# Reading a nanobody's interface with a Butyrivibrio nuclease-like protein

The target is a Butyrivibrio protein containing a Phage-Barnase-EndoU-ColicinE5/D-RelE like nuclease 2 domain; this sequence may be just one domain of it.

Target: MNSYTELSVEKILNEKCVSIGTIPKEIADFIESKKPKLHIDTTSQIAFWDNRIAHTEDHKNDFMSDIMYEDCFKTIPDFIRNPDVISVKKDNSSISFIKRLSQDISVVVRITNKGTYSYRTMYPLMSAQLDKYLQDGTAWEYPKNEAEN

Starting nanobody: EVQLVESGGGLVQAGDSLRLSCTASGRTDLIYRRAWFRQAPGKEREFVSVIKVIYGKTDYADSVRGRFSISADSAKNTVYLQMNSLKPEDTAVYYCAVNFDPAVEDYDDESKYDHWGQGTQVTVSS

The site spans a mostly helical stretch from Arg52 to Phe63, strand residues Arg120, Thr121 and Tyr123, loop residue Met126, and a helix from Ala128 to Gln135. Numbering is sequential along each chain, not by antibody convention.

Every structure and outcome here comes from a computer prediction, not an experiment. Each round mutates the template, the best design so far, and is compared with it. Mutated residues are the binder's, and the residues they contact are the target's.

## Around target Asp62 and Met126

Q: Asp29 in CDR1 rests on Ala128, and Ile54 in CDR2 on Asp62 and Met126. What does Asp29→Leu/Ile54→Asn do?

A: It gives a predicted loss. Both new residues only graze the target, and binder Phe100 loses its backbone hydrogen bond to Gln129. Looser packing may be responsible.

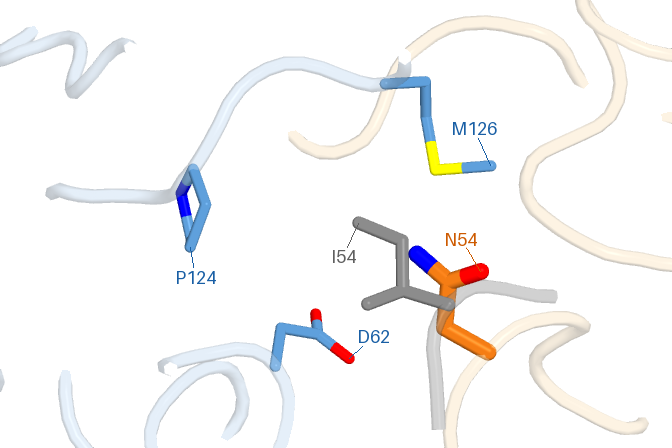
Ile54→Asn near Asp62 and Met126, with the old side chain gray, the new one orange and target residues blue. Each close-up shows one of several predicted models, with close polar atoms joined by dashes; the description keeps to bonds found in a majority of the models.

Q: Tyr55 in CDR2 lies against Asp62. How does Tyr55→Lys fare?

A: A predicted gain makes this the template. Lysine hydrogen-bonds to the backbone of Asn61 and Phe63, and its positive charge probably suits the neighborhood of acidic Asp62.

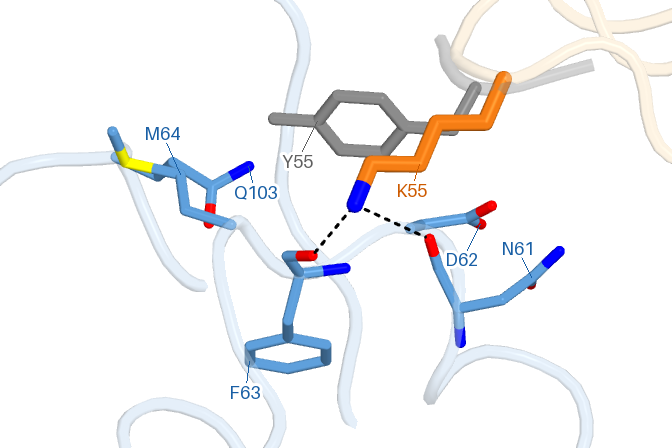
Tyr55→Lys beside target Asn61, Asp62 and Phe63.

Q: Ile54 contacts Asp62 and Met126, while Ala103 in CDR3 skims Thr121 and Tyr123. What follows Ile54→Lys/Ala103→Asn?

A: The predicted loss is large, and no reliable binding arrangement emerges. This round alone cannot separate the two mutations.

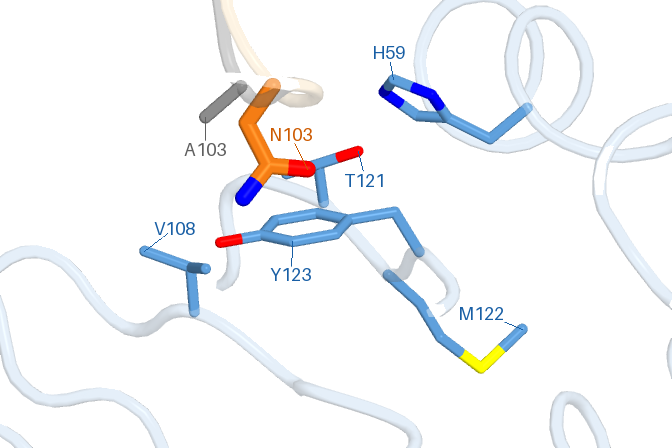
Ala103→Asn overlaid on the template's pose, near target Thr121 and Tyr123.

## The Ala128 helix and nearby strand

Q: Leu30 in CDR1 nestles against Ala128, Gln129 and Lys132. What about Leu30→Asp?

A: Alone, it brings a large predicted loss and an uncertain placement. Despite the nearby lysine, this patch seems to want nonpolar bulk rather than a carboxylate.

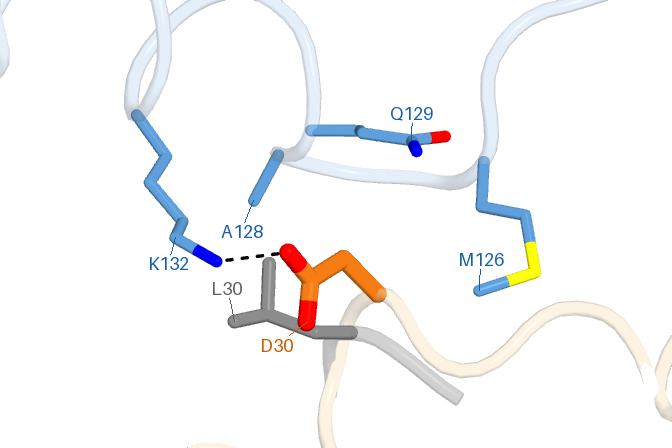
Leu30→Asp beside target Ala128, Gln129 and Lys132.

Q: Arg27 grazes Ala128, and Lys57 grazes Asn61. Pro102 in CDR3 meets Tyr123 and Gln129, its backbone hydrogen-bonding to His59. How does Arg27→Thr/Lys57→Asn/Pro102→Asp compare?

A: A large predicted loss leaves the docking unresolved. Putting a charge in proline's snug position is a plausible cause, though not an isolated one.

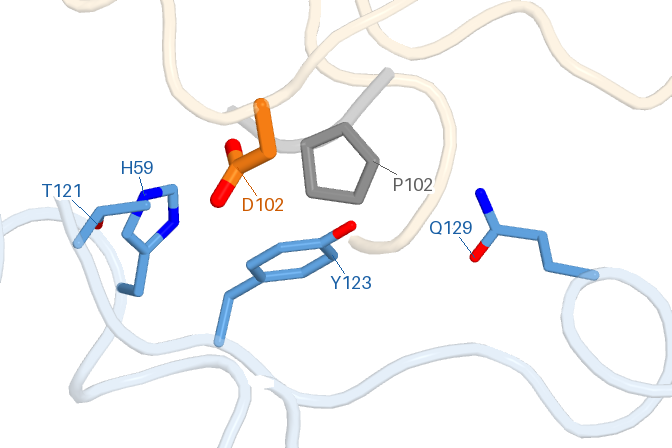
Pro102→Asp among target His59, Tyr123 and Gln129.

Q: With Leu30 on the Ala128 helix and Pro102 against His59, Tyr123 and Gln129, what does Leu30→Thr/Pro102→Ala bring?

A: It brings a large predicted loss. Threonine keeps only Lys132 and alanine only Tyr123, with the His59 bond gone. Both smaller residues probably underfill their places.

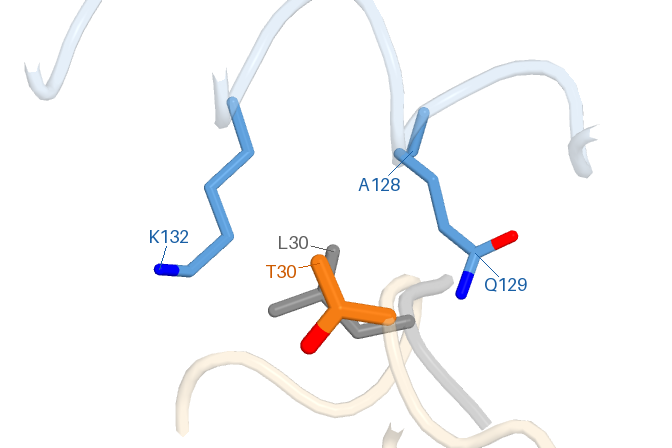
Leu30→Thr facing target Ala128, Gln129 and Lys132.

Q: Ile54 sits on Asp62 and Met126, and Ala103 hardly reaches the strand. What comes of Ile54→Ser/Ala103→Val?

A: The prediction is essentially unchanged, so the template stays. Serine hydrogen-bonds to Asp62 and valine settles on Thr121 and Tyr123, but binder Lys55 loses its Phe63 bond. These shifts may cancel.

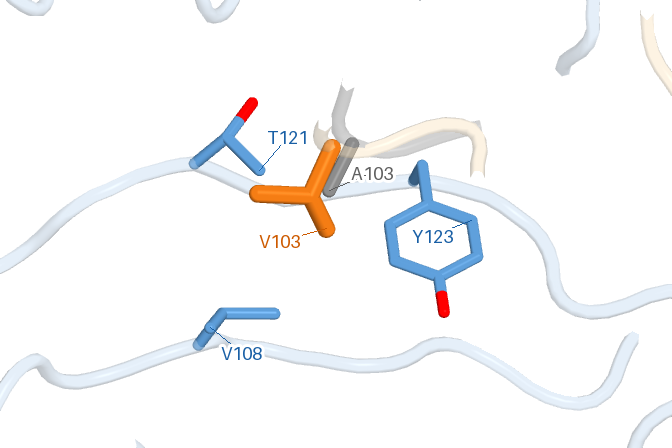
Ala103→Val near target Val108, Thr121 and Tyr123.

Q: Asp29 touches Ala128, and Pro102 links His59 with Tyr123 and Gln129. How does Asp29→Ser/Pro102→Ile do?

A: The result is a large predicted loss, without a dependable pose. Isoleucine is nonpolar but lacks the backbone-restraining ring, which may matter here.

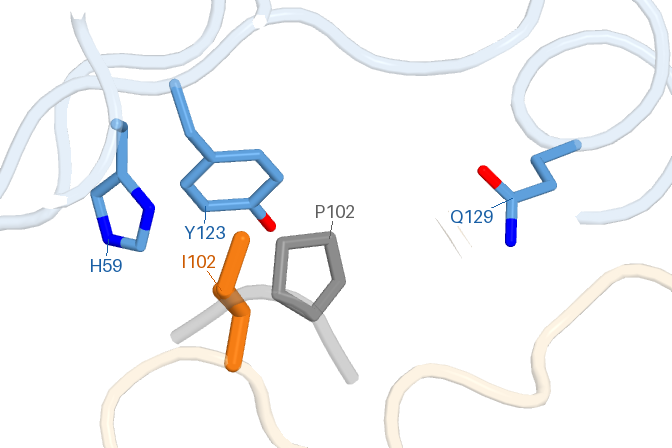
Asp29→Ser's companion mutation, Pro102→Ile, among target His59, Tyr123 and Gln129.

## Along the Arg52–Phe63 stretch

Q: Arg33 brushes His59, and Lys57 brushes Asn61. Glu105 in CDR3 salt-bridges target Arg52 and both hydrogen-bonds and packs with His55. What does Arg33→Tyr/Lys57→Asn/Glu105→Asp do?

A: A loss is predicted. Tyr33 and Asn57 make no lasting contact. Aspartate pairs with target Arg52 and Arg120 but misses His55, suggesting that length matters alongside charge.

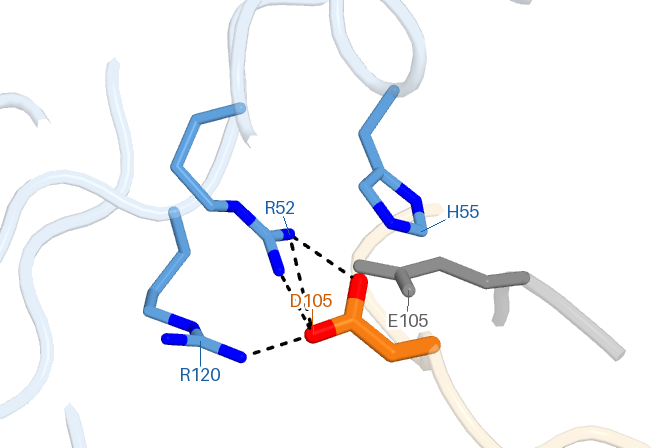
Glu105→Asp with target Arg52, His55 and Arg120.

Q: Lys55 bonds to the backbone of Asn61 and Phe63, and Pro102 to His59 while resting on Tyr123 and Gln129. What about Lys55→Ile/Pro102→Tyr?

A: Here the predicted loss is large, and the placement unreliable. Isoleucine's side chain cannot hydrogen-bond, and tyrosine may crowd proline's space.

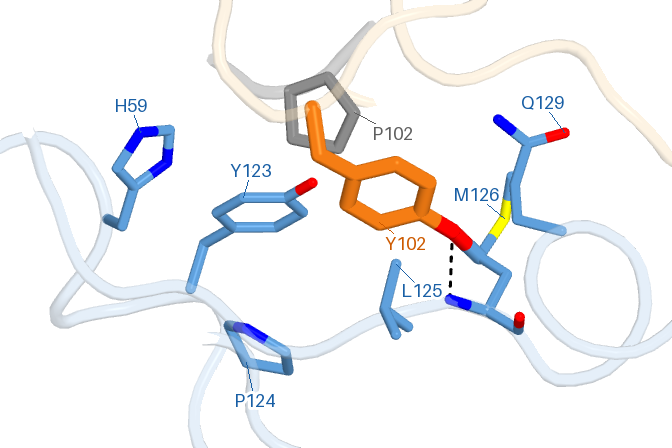
Pro102→Tyr near target His59, Tyr123 and Gln129.

Q: Ile54 contacts Asp62 and Met126, while Asn99 in CDR3 has no regular partner. How does Ile54→Lys/Asn99→Leu fare?

A: This predicted gain becomes the template. Neither new residue holds a contact; binder Lys52 adds a hydrogen bond to Asn61, while Lys55 loses both of its backbone bonds. The contacts do not explain the gain. Lys54 is evidently tolerable, which casts suspicion on Asn103 in the earlier pairing.

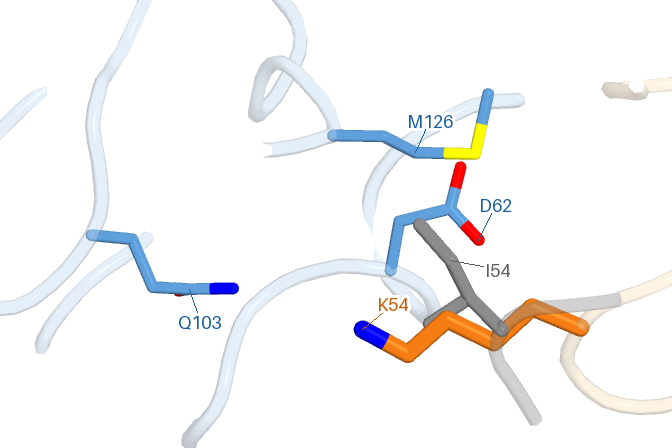
Ile54→Lys near target Asp62 and Met126.

## Between His59 and the Ala128 helix

Q: Leu30 lies on Ala128, Gln129 and Lys132, Ile31 grazes Met126, and Lys54 lacks a steady partner. What follows Leu30→Ile/Ile31→Trp/Lys54→Gln?

A: The trio yields a predicted gain and is carried forward. Ile30 keeps Ala128 and Lys132 and adds a backbone hydrogen bond to Gln129. Gln54 rests on Met126, which Trp31 only skims and binder Tyr32 leaves. Binder Phe100 now presses against Gln129, Lys132 and Tyr133, so closer seating on this helix may explain the gain.

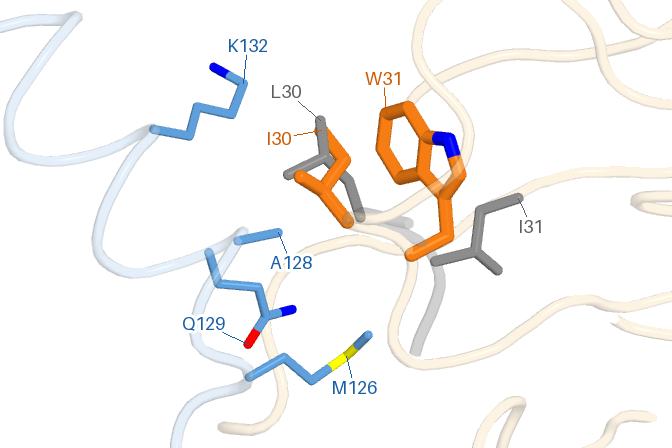
Leu30→Ile/Ile31→Trp near target Met126, Ala128, Gln129 and Lys132.

Q: Pro102 holds His59, Tyr123 and Gln129, while Ala103 skims Thr121 and Tyr123. What does Pro102→Val/Ala103→Val give?

A: A large predicted loss results. Val102 keeps only Tyr123, and Val103 meets Val108 and Thr121. Binder Arg27 and Asp101 gain polar contacts, but Tyr32 loses Asp62 and Lys52 loses Asp58. Since Val103 was tolerated earlier, removing proline is the likelier cause.

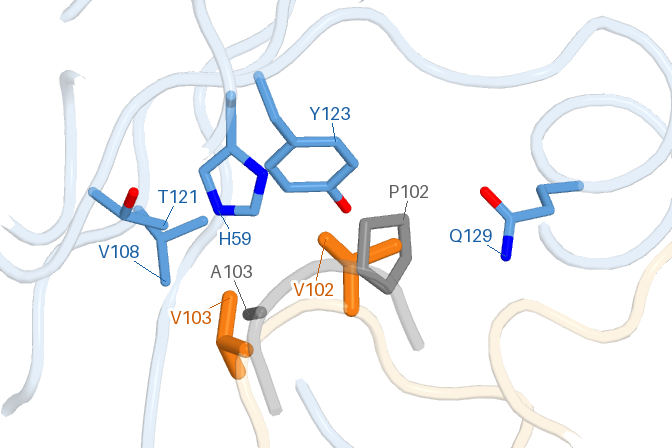
Pro102→Val/Ala103→Val near target His59, Val108, Thr121 and Tyr123.

Q: Tyr32 in CDR1 hydrogen-bonds and packs with His59 and Asp62, Lys57 grazes Asn61, and Phe100 in CDR3 covers Gln129, Lys132 and Tyr133. How does Tyr32→Arg/Lys57→Arg/Phe100→Ile compare?

A: It suffers a large predicted loss, with no trustworthy pose. Removing two aromatic rings may loosen both sides of the site.

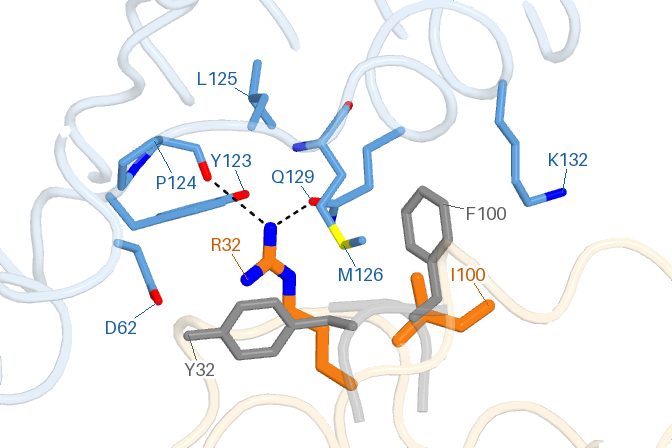
Tyr32→Arg/Phe100→Ile near target Asp62, Met126, Gln129 and Lys132.

Q: Phe100 lies against Gln129, Lys132 and Tyr133, with a backbone hydrogen bond to Gln129. What about Phe100→Ser?

A: The outcome is a predicted loss. The backbone bond survives but the packing disappears, implying that the ring itself contributes.

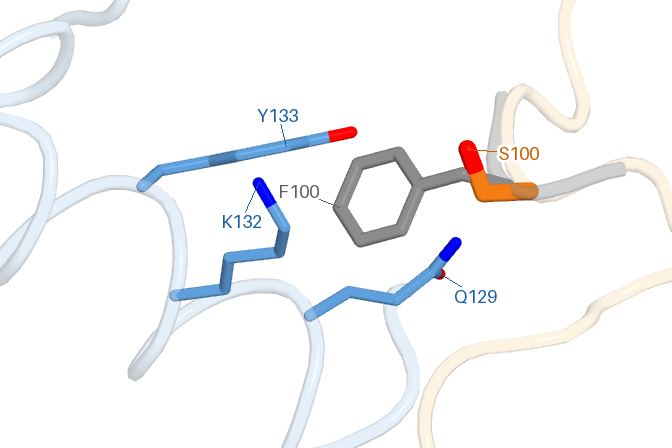
Phe100→Ser beside target Gln129, Lys132 and Tyr133.

Q: Tyr32 engages both His59 and Asp62. What does Tyr32→Asp do?

A: It registers a predicted loss. Aspartate merely brushes Met126 and Gln129, binder Lys52 loses its Asp58 and Asn61 bonds, and Pro102 its His59 bond. A short acid probably cannot span the gap and may repel Asp62.

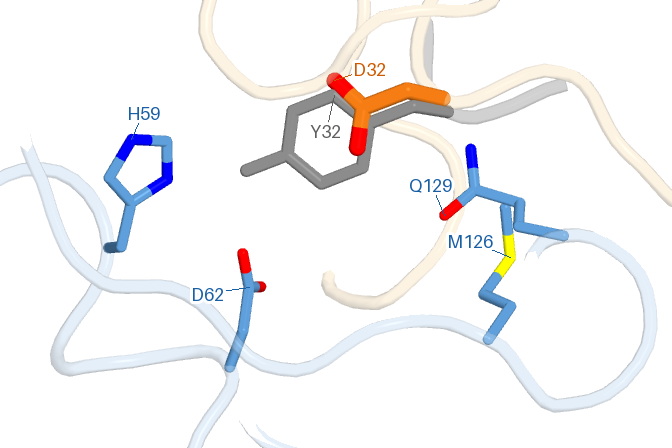
Tyr32→Asp among target His59, Asp62, Met126 and Gln129.

Q: Ile30 touches Ala128 and Lys132 and bonds to Gln129, Trp31 skims Met126, and Lys55 rests on Asn61 and Asp62. How does Ile30→Leu/Trp31→Ile/Lys55→Arg fare?

A: A predicted loss keeps the template in place. Leu30 packs without the Gln129 bond, Ile31 still skims Met126, and Arg55 bonds to Asn61's backbone. Binder Tyr32 regains Met126, but it and Lys52 lose packing on Asp62, as Phe100 does on Gln129. The looser fit may outweigh the new contacts.

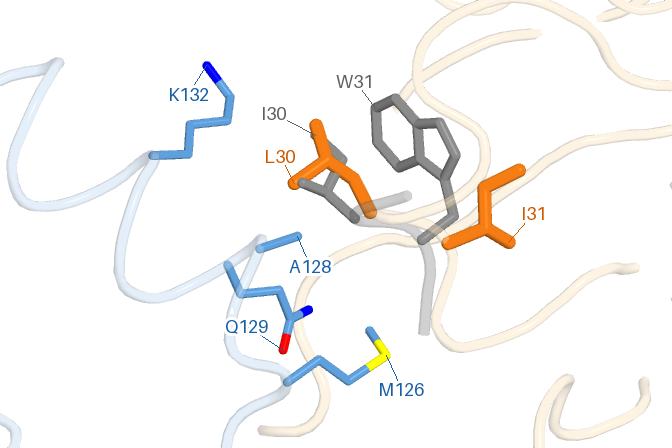
Ile30→Leu/Trp31→Ile near target Met126, Ala128, Gln129 and Lys132.

## What the target wants

The best design carries Leu30→Ile/Ile31→Trp/Ile54→Gln/Tyr55→Lys/Asn99→Leu, a large predicted gain over the start with a confidently modelled interface.

Final nanobody: EVQLVESGGGLVQAGDSLRLSCTASGRTDIWYRRAWFRQAPGKEREFVSVIKVQKGKTDYADSVRGRFSISADSAKNTVYLQMNSLKPEDTAVYYCAVLFDPAVEDYDDESKYDHWGQGTQVTVSS

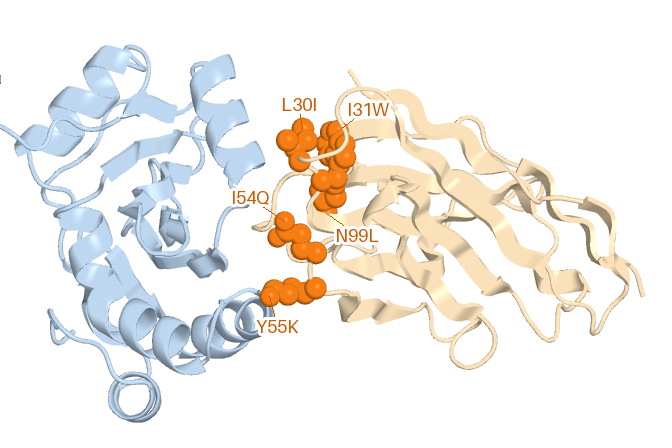
The whole final complex, with the target pale blue, the binder pale orange and side chains differing from the start as orange spheres.

Against the target's Ala128 helix, the predictions favor a bulky aliphatic residue at binder position 30 and an aromatic ring at 100. Around target His59 and Asp62, they favor binder Tyr32 for packing and hydrogen bonds, and lysine over tyrosine at 55. Binder Lys52, never mutated, salt-bridges Asp62, while Glu105 supplies an acid long enough to reach both target Arg52 and His55. Position 54 appears to accept varied side chains.

The predictions argue against aspartate at 30 or 32 and against shrinking Phe100. They also favor keeping Pro102: every replacement accompanies a large predicted loss, although none is tested alone.